Side-chain recognition in a nanobody designed against a putative CheA kinase

The target was a putative CheA signal transduction histidine kinase from Ligilactobacillus equi, possibly a single domain of it: MLVNEFLQASQGLDGKRQVVWKNEKEQYQALTRLQSQSQGYQLITSEDGGITLNDLRIKLQALSKDEHLFLPDERPLLGYQIFHPTIICLN

The starting binder was a nanobody of 117 residues: QVQLQESGGGLVQPGGSLRLSCAASGSTFGIWAMGWYRQAPGKQRELVAAIFVNLPNYYADSVKGRFTISRDNAKNTVYLQMNSLKPEDTAVYYCTAQDSRTGVYYWGQGTQVTVSS

In silico complex, binder last:
Amino acid sequence: MLVNEFLQASQGLDGKRQVVWKNEKEQYQALTRLQSQSQGYQLITSEDGGITLNDLRIKLQALSKDEHLFLPDERPLLGYQIFHPTIICLN
Amino acid sequence: QVQLQESGGGLVQPGGSLRLSCAASGSTFGIWAMGWYRQAPGKQRELVAAIFVNLPNYYADSVKGRFTISRDNAKNTVYLQMNSLKPEDTAVYYCTAQDSRTGVYYWGQGTQVTVSS
């Protein structure tokens, strides 16, 4: 998924949602920052706690719209899932 | 199945405190999120606080700094400490739990909190 595609697809969602992903052990983890890589940007976890969807939007708006987004395991970001009112889960 | 039993509701004066408890029983292995909703007469139900496995706690803006959610894993119990209570906090408070695999929500029967002079 391109940066611009994510910004468009997530438009209108509550920006206060915490941004998470589900790891290979079926555990939710907070996504905390972006890291450059050869084909775009990778979403990564750290000990610093999570970011909101608005925080992520601000970071993405500073980036090239035509770059790809990747999950912490290096899979391309394909979309998101909403199943708790305070969470957006990237997958 | 998960069963949730709330306790600790009551009548309190403005500025007072109450502590709600929610004991979970049954098949709790997959529960990743627990929380408290409230519903006042004539209003929509709102999420007040939530506690997660390995994520920061959530608080509604109206209760930040006054309410604290916590968990005792040994007792499978979640608490809501409510301080500096206001008449606007008057509602039925519902405990909830969510399974991470199915997304299924479980609800308690609710406990009444009334803040009145």
């Amino acid at each position: 998924m391109l940066v611009n595609e994510f910004l468009q697809a997530s438009q209108g969602l509550d920006g206060k949602r915490q941004v998470v992903w589900k790891n290979e052990k079926e555990q939710y983890q907070a996504l905390t920052r972006l890291q450059s890589q050869s084909q775009g940007y990778q979403l990564i976890t750290s000990e610093d706690g999570g970011i909101t969807l608005n925080d992520l939007r601000i970071k993405l708006q500073a980036l090239s719209k035509d770059e790809h987004l990747f999950l912490p395991d290096e899979r391309p970001l394909l979309g998101y899932q909403i199943f708790h009112p305070t969470i957006i889960c990237l997958n | 199945q998960v069963q949730l039993q709330e306790s600790g509701g009551g009548l309190v004066q403005p500025g007072g405190s109450l502590r709600l408890s929610c004991a979970a029983s049954g098949s709790t292995f997959g529960i990743w999120a627990m929380g408290w909703y409230r519903q006042a007469p004539g209003k929509q139900r709102e999420l007040v606080a939530a506690i997660f496995v390995n994520l920061p706690n959530y608080y509604a803006d109206s209760v930040k700094g006054r309410f604290t959610i916590s968990r005792d894993n040994a007792k499978n119990t979640v608490y809501l400490q409510m301080n500096s209570l206001k008449p606007e906090d008057t509602a039925v408070y519902y405990c909830t739990a969510q399974d991470s695999r199915t997304g299924v929500y479980y609800w308690g029967q609710g406990t009444q909190v009334t803040v009145s002079s």

The site comprised target strand residues, including Gln18, Val20, Tyr28, Ala30 and Ile87, and loops bearing Lys16, Gly49 to Thr52, and Phe83 to Thr86. The nanobody, numbered sequentially rather than by an antibody scheme, reached it through all three complementarity-determining regions (CDRs) and a framework salt bridge. All structures and changes in binding were computed, and none was confirmed by measurement.

Round 1. Serine in place of the binder's Phe29 was predicted to be affinity-neutral. Neither side chain at this CDR1 position held a lasting contact with the target, so removing the ring presumably cost the interface little. The starting design remained the running best.

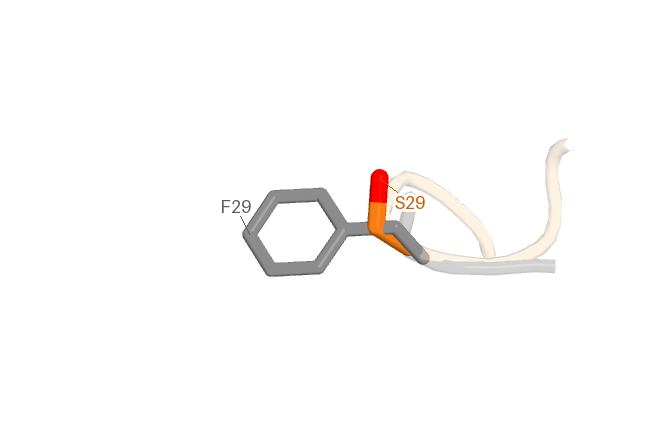
Serine in place of Phe29, with the old side chain gray and the new one orange; target residues, blue in these close-ups, are too distant to appear. Only one of the repeated predictions is pictured each time, with dashes for its possible hydrogen bonds; the text counts only contacts that most of the models share.

Round 2. Once histidine was introduced in place of Ala50, in CDR2, the predicted interaction weakened greatly. Alanine had just grazed the target's His84, whereas the variant could not be placed reliably. An imidazole ring may have needed more room than the methyl group it replaced.

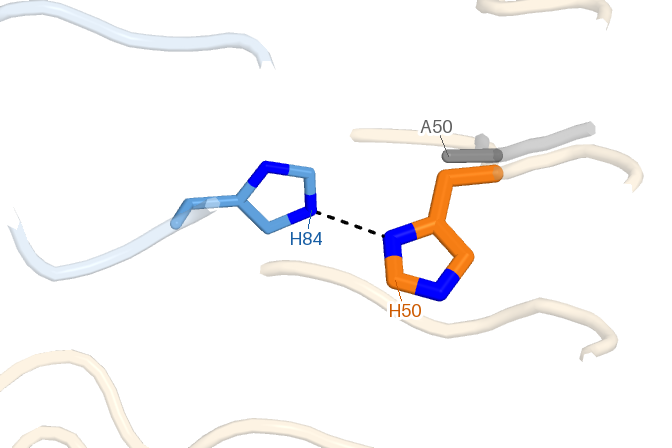
Histidine in place of Ala50, with target His84.

Round 3. The variant with isoleucine in place of Leu55 and arginine in place of Tyr58 was predicted to associate less readily than the running best. These CDR2 residues had rested against the target, leucine on Val20, Gln29 and Ala30, and tyrosine on Thr86. No dependable arrangement emerged for the variant, and the effects of altered branching and added charge could not be separated.

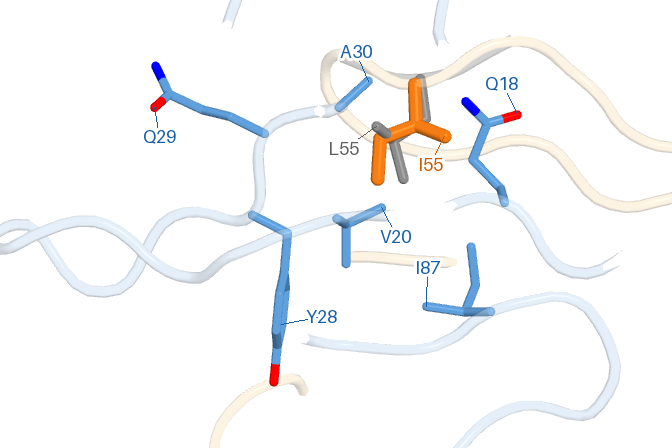
Isoleucine in place of Leu55, with target Val20, Gln29, Ala30 and their neighbors.

Round 4. Aspartate in place of Ser100, in CDR3, was scored as roughly neutral for predicted affinity. Serine had brushed the target's Lys22, Tyr28 and Phe83, and aspartate brushed only Tyr28. The new carboxylate formed no salt bridge with that lysine and was not retained.

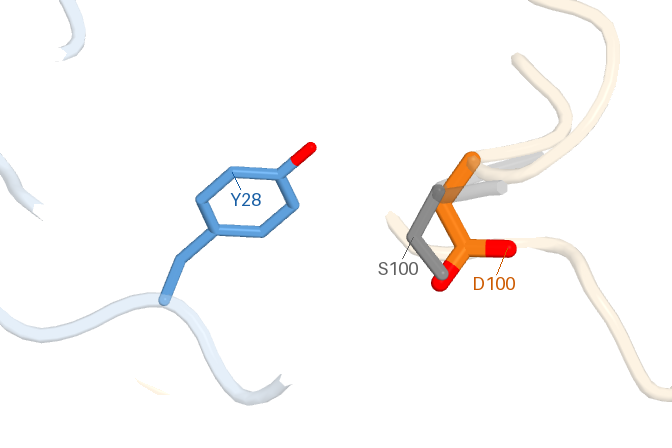
Aspartate in place of Ser100, with target Tyr28.

Round 5. With valine in place of Pro56, in CDR2, the modelled interaction became much weaker. Proline had lain against the target's Gln18, but the variant's position was uncertain. Valine branches close to the backbone and may have fitted the loop poorly, although no contacts were available to show this.

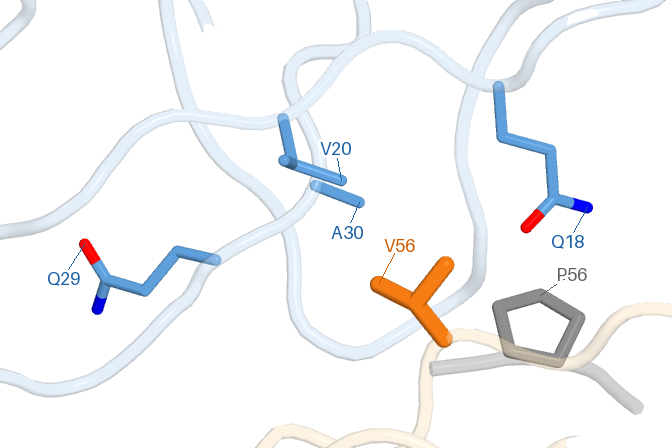
Valine in place of Pro56, with target Gln18, Val20, Gln29 and Ala30.

Round 6. The variant with threonine in place of Ser100 and phenylalanine in place of Tyr105, both in CDR3, was predicted to associate more readily and became the running best. Threonine only skimmed the target's Tyr28. Tyrosine had hydrogen-bonded to the target's His84, and phenylalanine packed against that residue instead. Ring packing may have served better than an exposed hydrogen bond, which competes with water, but neither mutation was tested alone.

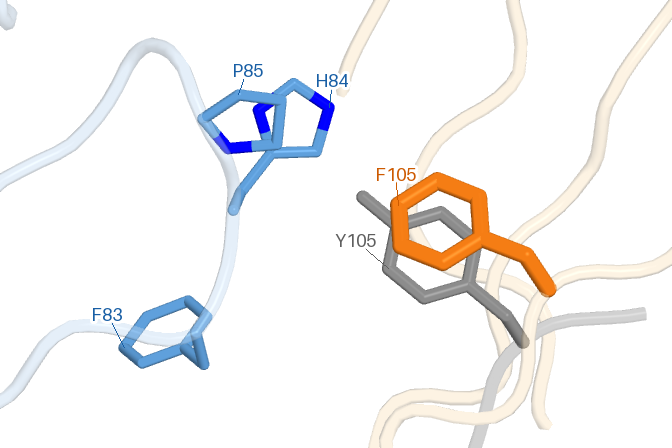
Phenylalanine in place of Tyr105, with target Phe83, His84 and Pro85.

Round 7. Histidine in place of Phe52, in CDR2, was predicted to be strongly affinity-reducing. The phenyl ring had pressed against the target's His84 and Ile87, while the variant yielded no trustworthy complex. A smaller, more polar ring was probably a poor partner for the hydrocarbon side chain of Ile87.

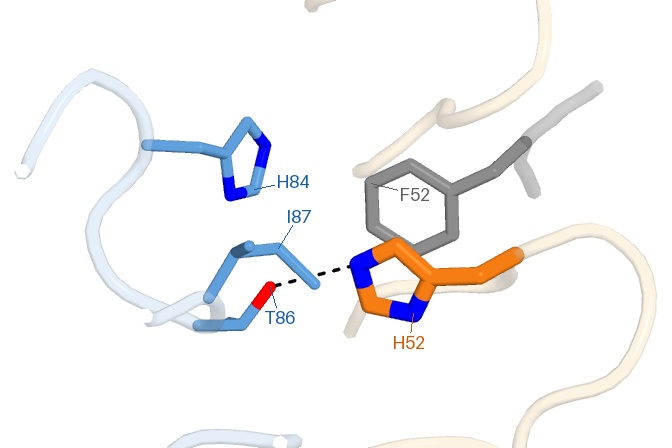
Histidine in place of Phe52, with target His84, Thr86 and Ile87.

Round 8. When leucine was put in place of Phe105, the computed interaction weakened. Leucine did not sustain the ring's contact with the target's His84, and the binder's Trp32 packed there without making up the loss. Hydrophobicity alone seemed insufficient; the reach and flat face of phenylalanine probably mattered.

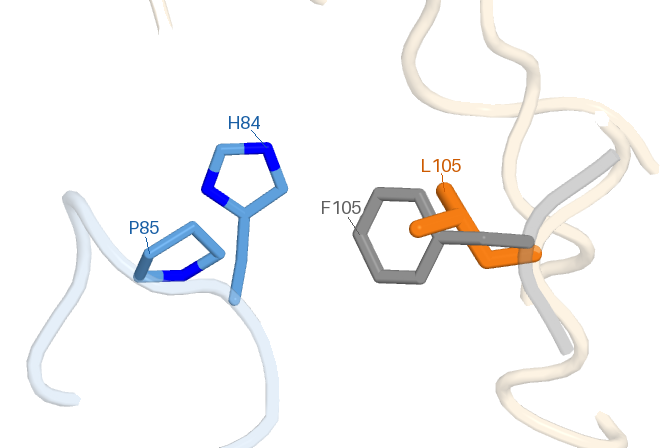
Leucine in place of Phe105, with target His84 and Pro85.

Round 9. The variant with leucine in place of Phe52 was expected to associate less readily than the running best. Leucine kept contact with the target's His84 but lost Ile87. Elsewhere, the binder's Trp32 and Gln98 gained packing against target His84 and Phe83, respectively, and its Pro56 lost target Gly49. Spanning both His84 and Ile87 apparently required the larger nonpolar ring.

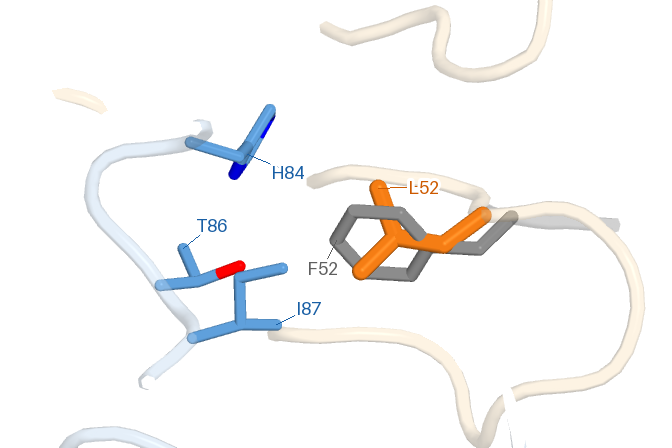
Leucine in place of Phe52, with target His84, Thr86 and Ile87.

Round 10. Proline in place of Ala50, together with valine in place of Pro56, was predicted to reduce affinity severely. The original residues had made light contact with target His84 and firmer contact with target Gln18 and Gly49, respectively, but the variant had no well-defined placement. Valine alone had already brought a large predicted loss, so the new proline's effect remained unknown.

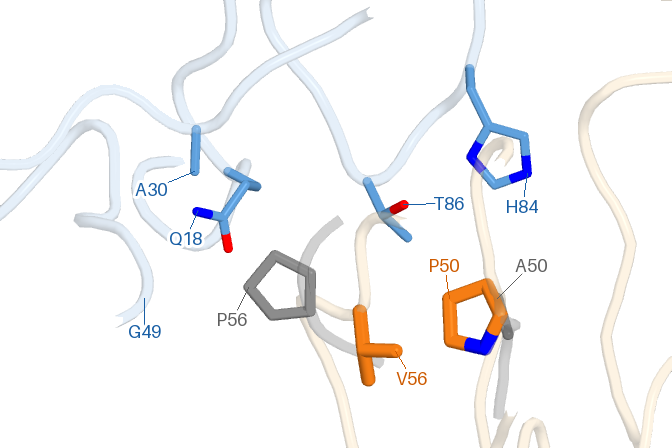
Proline in place of Ala50 and valine in place of Pro56, with target Gln18, Gly49, His84 and their neighbors.

Round 11. Once arginine stood in place of Pro56, the predicted interaction strengthened, giving a new running best. Proline had offered only packing against the target's Gln18 and Gly49. Arginine still lay against Gln18, hydrogen-bonded to it through the main chain, and made another hydrogen bond to the backbone of target Gly50. Proline lacks an amide hydrogen, but valine had one and fared badly, so the long, hydrogen-donating side chain probably contributed as well.

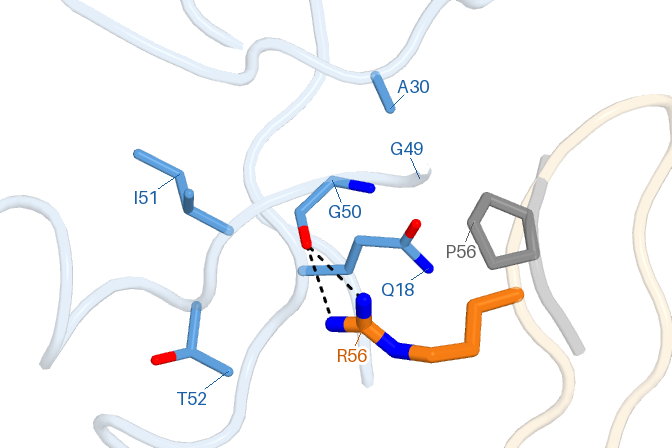
Arginine in place of Pro56, with target Gln18, Ala30 and Gly49 to Thr52.

Round 12. The variant with glycine in place of Asn54 was predicted to associate about as readily as the running best, which was kept. Although this position sat among the contacting residues of CDR2, neither asparagine nor glycine engaged the target consistently.

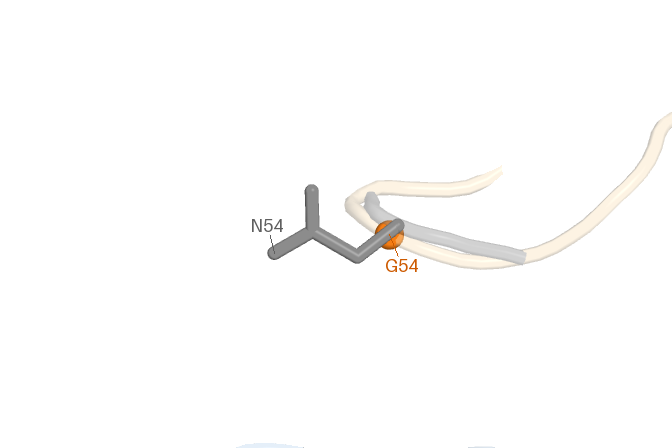
Glycine in place of Asn54, with no target residue near enough to be drawn.

Round 13. Glycine in place of Thr100 was computed to be essentially affinity-neutral, and threonine stayed. Marginal contacts with the target's Lys22, Glu26 and Tyr28 gave way to a main-chain hydrogen bond with Tyr28. Added loop flexibility may have offset that bond. The position's tolerance also suggested, without proving, that Phe105 had supplied the gain in round 6.

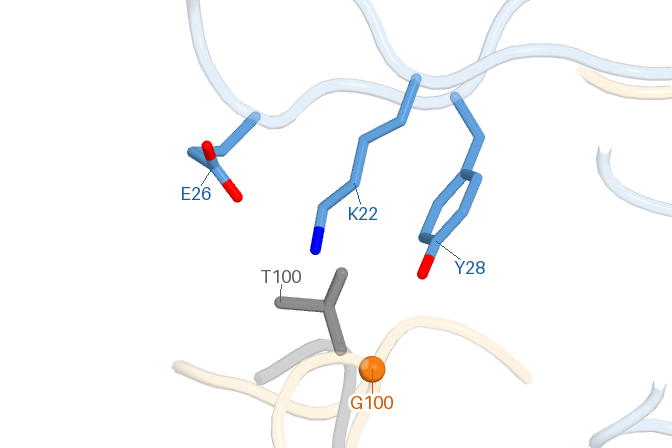
Glycine in place of Thr100, with target Lys22, Glu26 and Tyr28.

Round 14. After tyrosine was put in place of Phe52 and leucine in place of Tyr58, the modelled interaction weakened sharply. The original rings had covered the target's His84, Ile87 and Thr86, and the variant could not be positioned with confidence. A hydroxyl beside Ile87, the missing ring beside Thr86, or both could have been responsible.

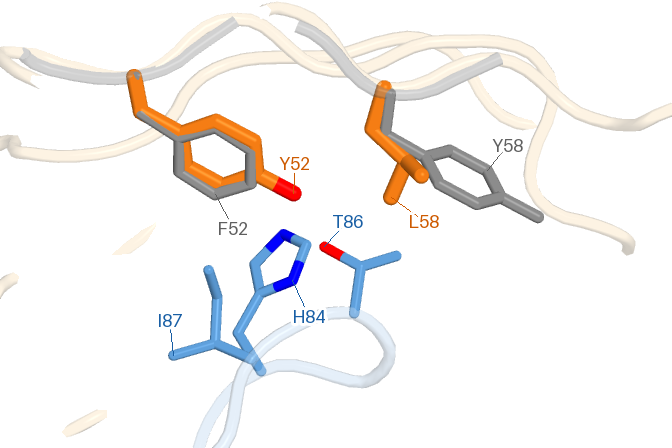
Tyrosine in place of Phe52 and leucine in place of Tyr58, laid onto the earlier design's pose, with target His84, Thr86 and Ile87.

Round 15. The variant with valine in place of Phe52 and lysine in place of Arg56 was predicted to associate far less readily. Valine scarcely reached the target's His84 and Thr86 and missed Ile87. Lysine preserved the hydrogen bonds to target Gln18 and Gly50 but not the packing against Gln18, and the binder's Leu55 lost target Gln29. Earlier results at position 52 made valine the likelier cause, though lysine was not cleared.

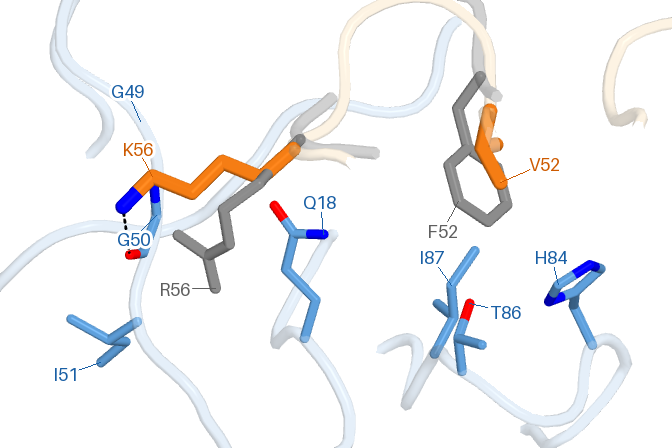
Valine in place of Phe52 and lysine in place of Arg56, with target Gln18, Gly50, His84, Ile87 and their neighbors.

Round 16. Leucine in place of Gly103, in CDR3, was predicted to be affinity-enhancing and was carried into the running best. Glycine had made no persistent contact, whereas leucine settled against the target's Phe83. Covering that aromatic ring with a nonpolar side chain plausibly added hydrophobic burial.

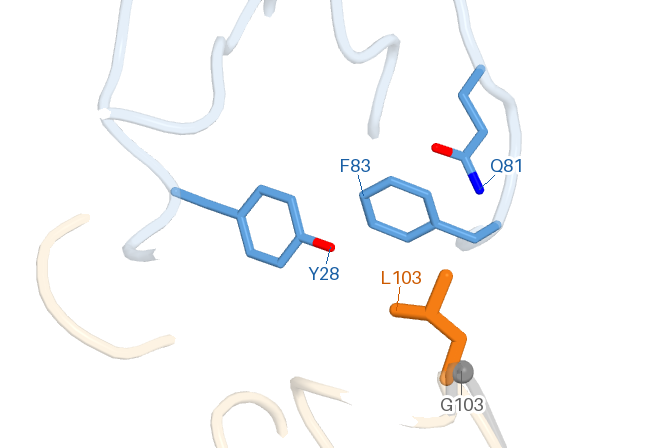
Leucine in place of Gly103, with target Tyr28, Gln81 and Phe83.

Round 17. With asparagine in place of Gly30, the predicted interaction persisted nearly unaltered, and the mutation was set aside. Like its CDR1 neighbor at position 29, this residue had no stable target partner before or after the change.

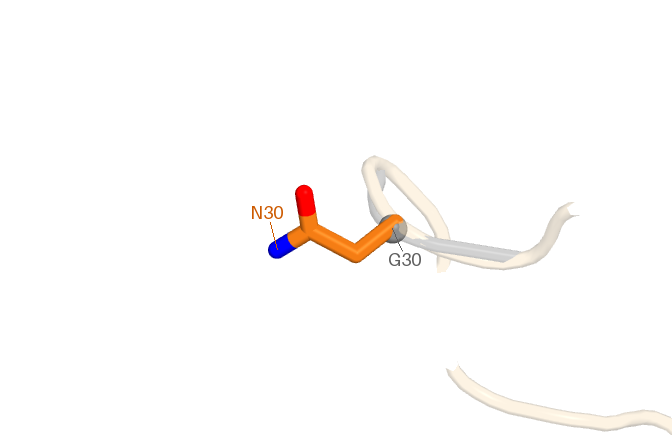
Asparagine in place of Gly30, with no target residue close enough to appear.

Round 18. The variant with alanine in place of Arg56 and tyrosine in place of Phe105 was expected to associate less readily than the running best. Alanine retained the main-chain bond to the target's Gln18 but could not reach target Gly50. Tyrosine only grazed target Phe83, His84 and Pro85, without regaining its original hydrogen bond. Either loss could have explained the decline.

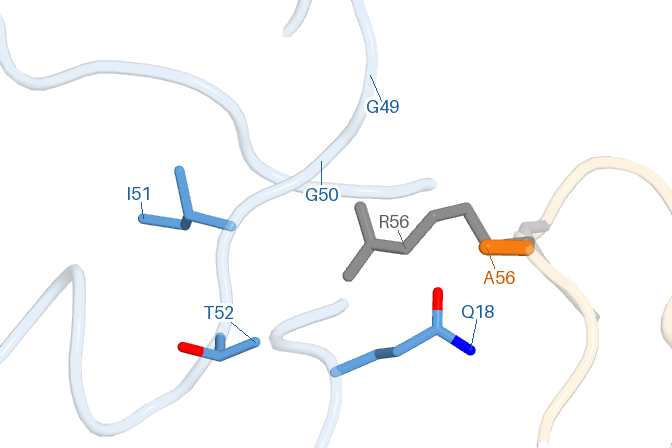
Alanine in place of Arg56, with target Gln18 and Gly49 to Thr52.

Round 19. Tyrosine in place of Arg56, combined with asparagine in place of Tyr58, was predicted to be affinity-reducing. Tyr56 kept the main-chain bond to the target's Gln18 and lay against Gln18 and Gly50, but the hydrogen bond to Gly50 disappeared. Asn58 still met target Thr86. Packing may have been a poor substitute for the lost bond, although the smaller residue at 58 could also have contributed.

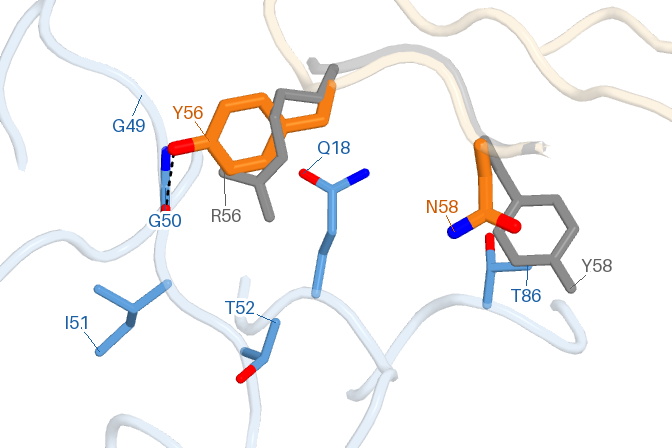
Tyrosine in place of Arg56 and asparagine in place of Tyr58, with target Gln18, Gly49 to Thr52, and Thr86.

The best design overall came from round 16 and carried Arg56, Thr100, Leu103 and Phe105. It was predicted to bind far better than the starting nanobody, through a confidently modelled interface.

Its sequence was: QVQLQESGGGLVQPGGSLRLSCAASGSTFGIWAMGWYRQAPGKQRELVAAIFVNLRNYYADSVKGRFTISRDNAKNTVYLQMNSLKPEDTAVYYCTAQDTRTLVFYWGQGTQVTVSS

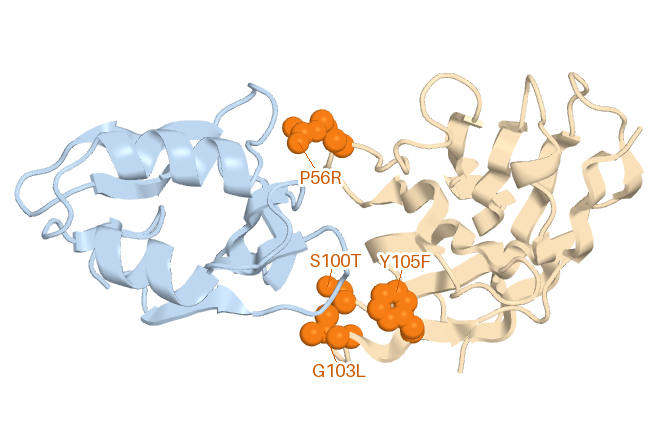
The final complex, with the target pale blue, the binder pale orange and the side chains that differ from the start as orange spheres.

The predictions favored nonpolar cover for the target's Phe83, His84 and Ile87: a phenyl ring at binder position 52 spanning His84 and Ile87, another at 105 against His84, and leucine at 103 against Phe83. At binder position 56 they favored arginine, a long hydrogen-bond donor that reached the target's Gly50 backbone while its own main chain engaged Gln18.

The binder's other contacts were retained but never tested singly. Trp32 lay against target Tyr28, Phe83 and Ile87, Leu55 against Val20 and Ala30, and Tyr58 against Thr86. Asp61 paired with target Lys16, and Gln98 bonded to the backbone of target Phe83.

Binder positions 29, 30, 54 and 100 tolerated the changes tried. The predictions favored keeping alanine at 50, and avoiding smaller or more polar residues at 52, valine at 56 and leucine at 105.